Biochemist: What is the target, and where does the binder sit?

Structural biologist: It is an archaeal GRAM domain-containing protein, possibly just one domain of it. A 90-residue minibinder lies against several strands and nearby loops. Both the structures and the effect of each change on binding come from computation, not measurement.

Biochemist: The target sequence is: MKRVLPKGERLIMESWCKYIGGHSKLKERASGFLLLTNKRIVFESLVGAPFSKRPEVTMDIPLYAVKEMKLLEPGFIRKSVLTIVYVSPKESSKEEPSFLVKDYEGWVNALNKIKLGGISLV

The starting binder is: SIDILRRFIRRQPLVIVYRTRYAGANIFRLYNSDGEQLTTYYAADGDDFDDDDDDDDGDYPRNGREFLRIVREIARENGTRLRIIDEDDN

How do they meet?

Structural biologist: The binder's first helix and third strand surround target Phe51, while its Ala23, Ala25 and Tyr42 cover the surface around target Trp16 and Phe33. An acidic binder loop reaches toward target Lys18, Arg29 and Lys102. Each step is compared with the template, the best design so far.

Biochemist: What do Y22E, I27M and F49Y do?

Structural biologist: Predicted binding is reduced. Binder Glu22 loses the tyrosine's hydrogen bonds to target Arg3 and Glu14, and puts a negative charge beside Glu14. Tyr49 leaves the site around target Trp16 and Leu100 that phenylalanine filled. Either could be costly.

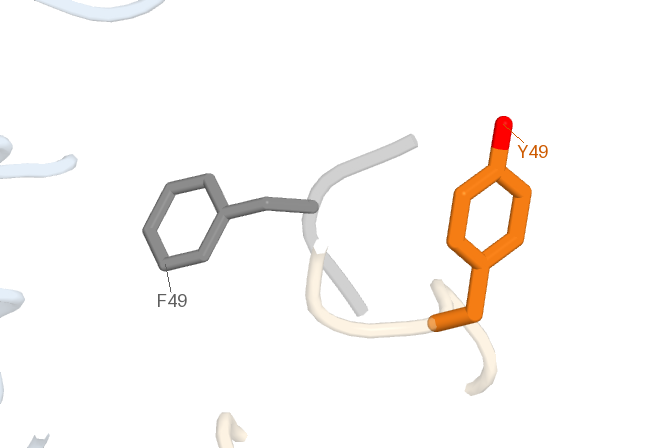
F49Y, with the old binder laid onto the new pose and no target residue near enough to draw; close-ups show old side chains gray, new ones orange and target residues blue. Each close-up shows one of several predicted models, with close polar atoms joined by dashes; the discussion ignores those that don't recur across predictions.

Biochemist: And Q37E, T40S and A43D?

Structural biologist: They score far below the template. Binder Glu37 gains a salt bridge, and Ser40 a hydrogen bond, to target Arg54, but packing on target Pro50 and Phe51 thins. New polar bonds may not repay lost hydrophobic contact.

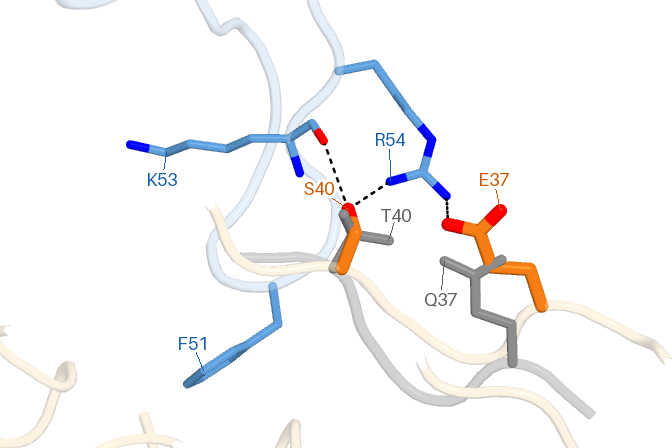
T40S and Q37E with target Phe51, Lys53 and Arg54.

Biochemist: What about L5F, Y22F and A44Q?

Structural biologist: A large predicted loss. Without the hydroxyl, binder Phe22 keeps its packing but cannot hydrogen-bond to target Arg3 or Glu14. Binder Ile4 also leaves target Pro50 and Phe51, perhaps displaced by the bulkier Phe5.

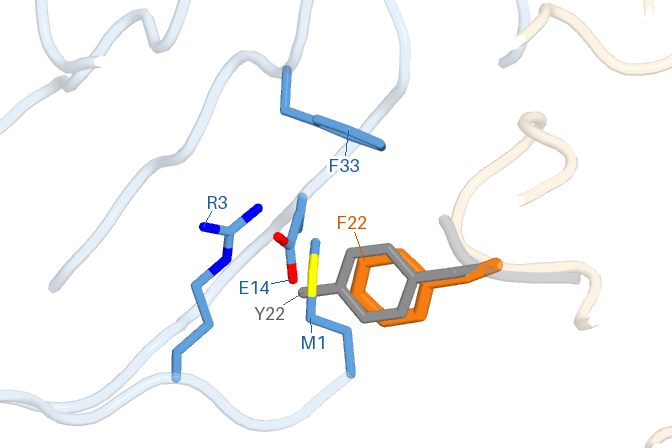
Y22F with target Met1, Arg3, Glu14 and Phe33.

Biochemist: How do I2L, A23E, Y42L and D89Y fare?

Structural biologist: The calculation strongly disfavors them and finds no reliable placement for the binder. In the template, Ala23 lies against target Glu14, so glutamate there could be repelled. Leu42 also removes a ring from the surface around target Trp16.

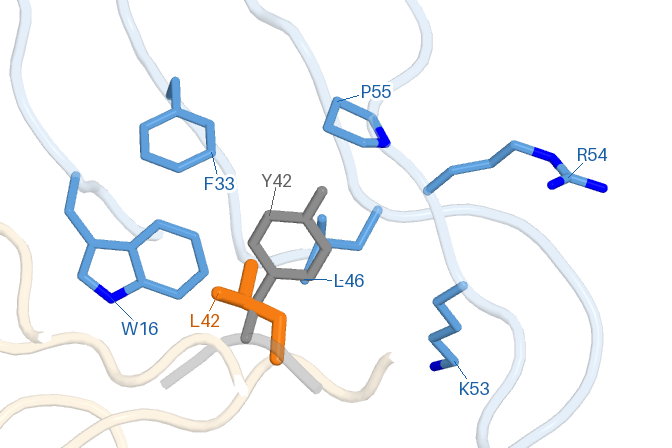
Y42L with target Trp16, Phe33, Leu46, Lys53, Arg54 and Pro55.

Biochemist: Then I4R, A25T and Y42T?

Structural biologist: Predicted binding falls sharply, and the arrangement is again uncertain. Each substitution makes a binder position more polar where it faced nonpolar target side chains, a plausible but unconfirmed cause.

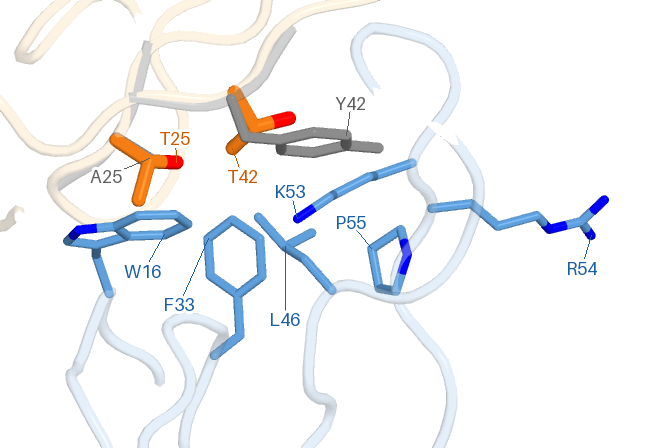
Y42T and A25T, laid onto the earlier design's pose, with target Trp16, Phe33, Leu46, Lys53, Arg54 and Pro55.

Biochemist: What happens with F8W, R29L and A43G?

Structural biologist: Predicted binding is essentially unchanged, and the template stays. These binder positions at most graze the target. Some packing on target Pro50 and Phe51 disappears here too, so such losses alone need not be decisive.

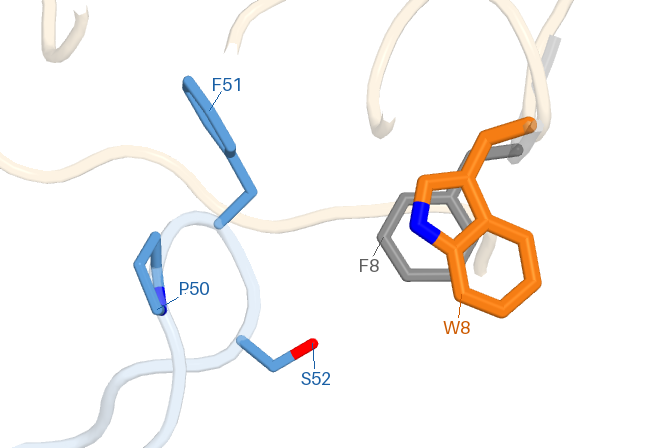
F8W with target Pro50, Phe51 and Ser52.

Biochemist: And L5F, Y42I, D48L and D52N?

Structural biologist: The set scores far lower. Binder Ile42 touches the same target residues as tyrosine, though perhaps less snugly. As in the earlier L5F step, binder Ile4 loses target Pro50 and Phe51, which casts suspicion on Phe5 without isolating it.

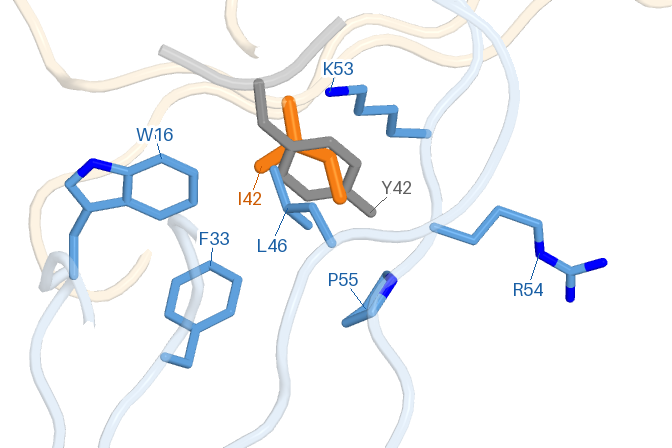
Y42I with target Trp16, Phe33, Leu46, Lys53, Arg54 and Pro55.

Biochemist: What of L5I, T40S and Y60W?

Structural biologist: They are disfavored by the calculation. Binder Ile5 and Trp60 keep their predecessors' partners around target Phe51, and Ser40 adds a hydrogen bond to the backbone of target Lys53. The contacts do not explain the decline.

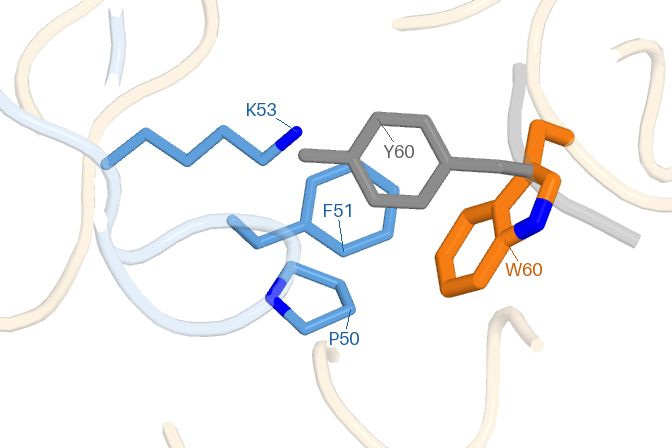
Y60W with target Pro50, Phe51 and Lys53.

Biochemist: How about A23I, A44M and Y60W?

Structural biologist: The predicted loss is large, with no dependable model of the complex. The template's Ala23 forms a backbone hydrogen bond with target Trp16, and its Ala44 packs on that residue. Larger side chains may not fit at such close range.

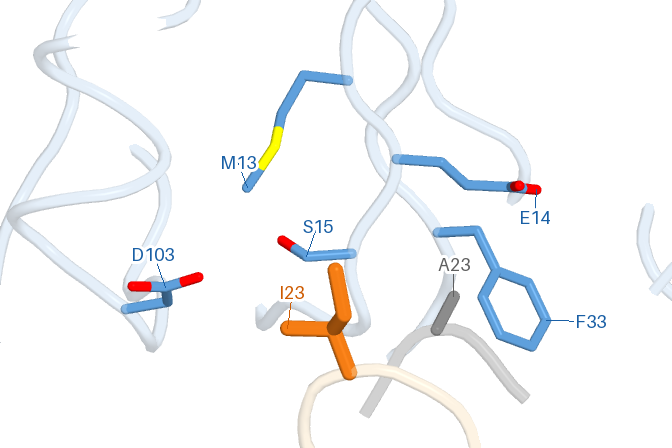
A23I with target Met13, Glu14, Ser15, Phe33 and Asp103.

Biochemist: And Y22L, T40F and Y42S?

Structural biologist: These fall far below the template in the calculation, and the binder's position is unresolved. Both tyrosines that packed on target Phe33 are gone, which may leave too little to anchor this side.

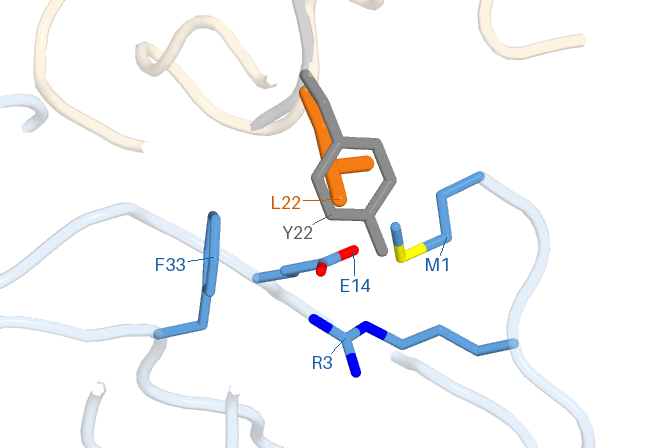
Y22L with target Met1, Arg3, Glu14 and Phe33.

Biochemist: What comes of S1R, F49Y, D52L and F67V?

Structural biologist: A predicted loss. Binder Tyr49 again vacates the phenylalanine's site, only brushing target Lys79, while Leu52 takes up contact with target Leu100. The hydroxyl may suit that site poorly. The smaller Val67 also fails to reach target Phe51.

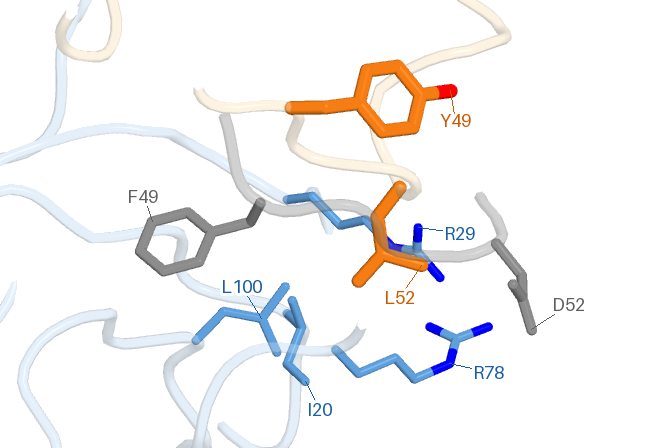
F49Y and D52L, with the old binder laid onto the new pose, beside target Ile20, Arg29, Arg78 and Leu100.

Biochemist: What do Y22H, T40I, Y42W and E87L give?

Structural biologist: Predicted binding is improved, and this becomes the template. Binder His22 combines ring packing with a hydrogen bond to target Glu14, as tyrosine did. Ile40 trades its backbone bond for packing on target Phe51, while binder Thr39 pairs with the backbone of that loop. Neither Trp42 nor Leu87 makes steady contact in this model, and no single substitution can take the credit.

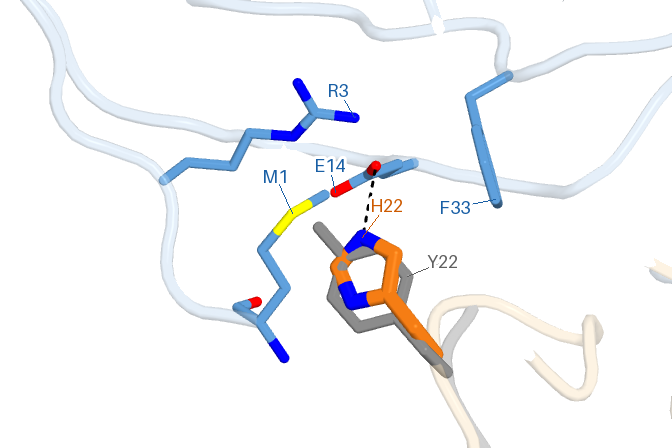
Y22H with target Met1, Arg3, Glu14 and Phe33.

Biochemist: And S1T, A23G, L38T and D45K?

Structural biologist: They are heavily disfavored, and no trustworthy pose emerges. Glycine removes the binder methyl group that lay against target Phe33, and Lys45 puts a positive charge where aspartate paired with target Lys102. Both are plausible causes.

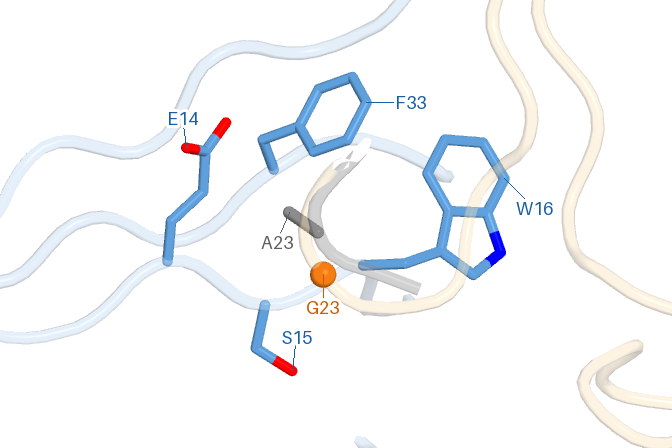
A23G with target Glu14, Ser15, Trp16 and Phe33.

Biochemist: How do T39A, D55E and G58A compare?

Structural biologist: They score above the template and are carried forward. Binder position 39 gives up its backbone bonds to the target loop, while Ile40 now bonds to the backbone of target Phe51 and packs on Ser52. The longer Glu55 forms a salt bridge with target Lys53. The shifted pairing, the bridge or both may help.

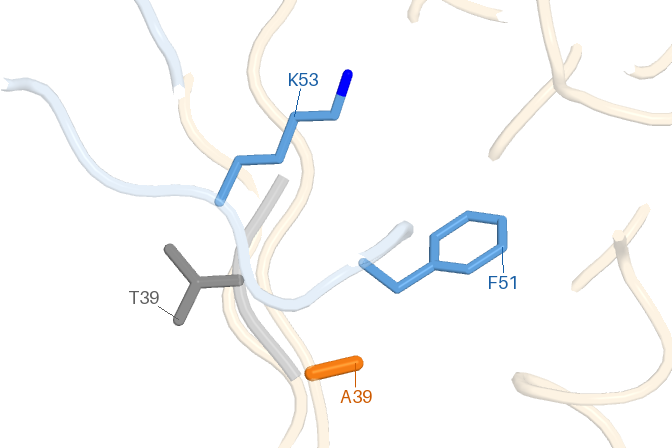
T39A with target Phe51 and Lys53.

Biochemist: What about H22R, I40V and F49W?

Structural biologist: The calculation finds little difference, so the template stands. Binder Arg22 forms a salt bridge with target Glu14 but sits near the like-charged Arg3 and loses the ring's packing, effects that may cancel. Val40 keeps isoleucine's contacts, and Trp49 retains much of phenylalanine's site.

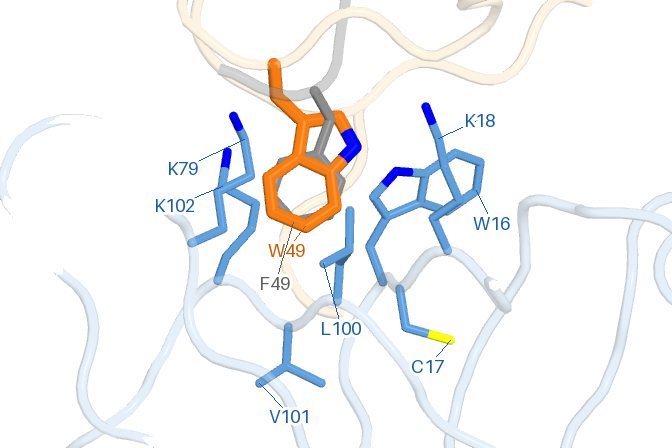
F49W with target Trp16, Cys17, Lys18, Lys79, Leu100, Val101 and Lys102.

Biochemist: Then A39P, D53E and D54M?

Structural biologist: Predicted binding is greatly reduced. Proline lacks a backbone NH and may distort the binder strand; the neighboring Ile40 loses its bond to target Phe51. Binder Glu53 still touches target Arg29, but without aspartate's salt bridge.

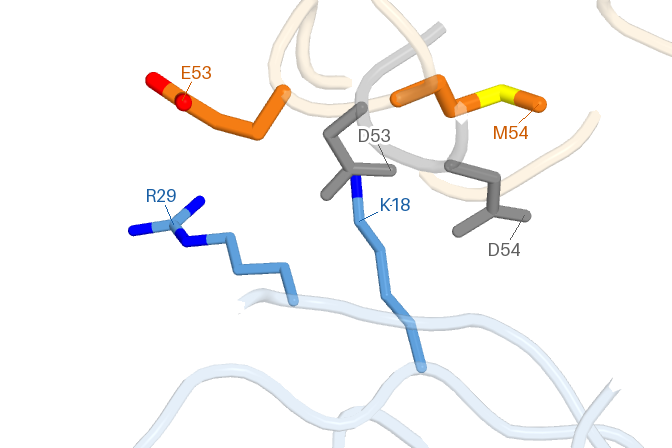
D53E and D54M, with the old binder laid onto the new pose, beside target Lys18 and Arg29.

Biochemist: And S1A, T20I and D52Y?

Structural biologist: A predicted gain, and they join the template. Binder Ala1 packs on target Phe51, which serine only skimmed. Ile20 makes no steady contact and Tyr52 little, but binder Asp50 and Asp51 gain hydrogen bonds to target Lys18 and Trp16, respectively, suggesting that the acidic loop settles differently.

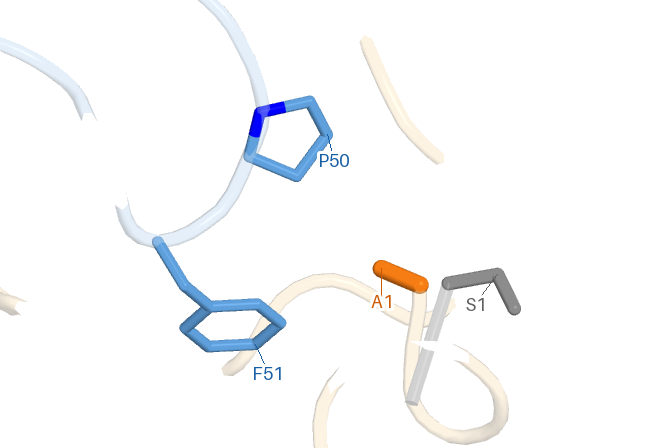
S1A with target Pro50 and Phe51.

Biochemist: Which design is best overall?

Structural biologist: That last one, which scores far above the start and has a confidently predicted interface. It carries S1A, T20I, Y22H, T39A, T40I, Y42W, D52Y, D55E, G58A and E87L. In this model, binder Trp42 does pack on the target, including Trp16, Phe33, Leu46 and Pro55.

Its sequence is: AIDILRRFIRRQPLVIVYRIRHAGANIFRLYNSDGEQLAIYWAADGDDFDDYDDEDDADYPRNGREFLRIVREIARENGTRLRIIDLDDN

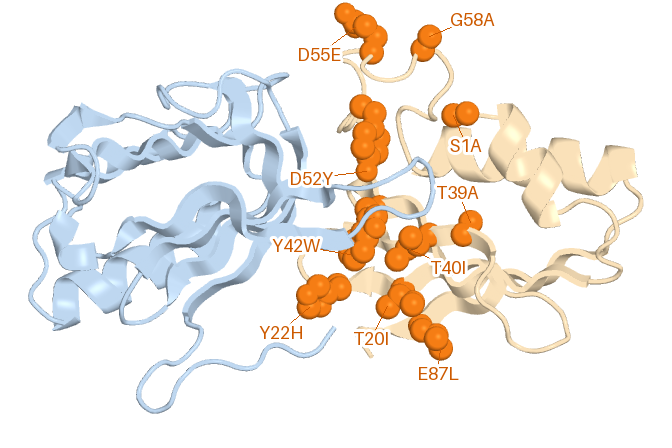
The final complex, with the target pale blue, the binder pale orange and side chains that differ from the start as orange spheres.

Biochemist: So what does this target want from a binder?

Structural biologist: The predictions favor enclosing target Phe51 with binder Ala1, Ile4, Leu5, Tyr41, Tyr60, Pro61 and Phe67, alongside a backbone hydrogen bond from position 40. Over target Trp16 and Phe33, they favor alanine at binder positions 23 and 25 and a large aromatic at 42. Position 22 suits a side chain that can donate a hydrogen bond to target Glu14, such as histidine. Position 49 suits phenylalanine, with tryptophan apparently tolerated, and the surrounding aspartates complement target Lys18 and Lys102.

The calculation disfavors designs with an acid facing target Glu14, a nonaromatic residue at binder position 42, anything tried in place of Ala23, phenylalanine at 5, tyrosine at 49 or proline at 39. Since substitutions always come in groups, these preferences remain inferences.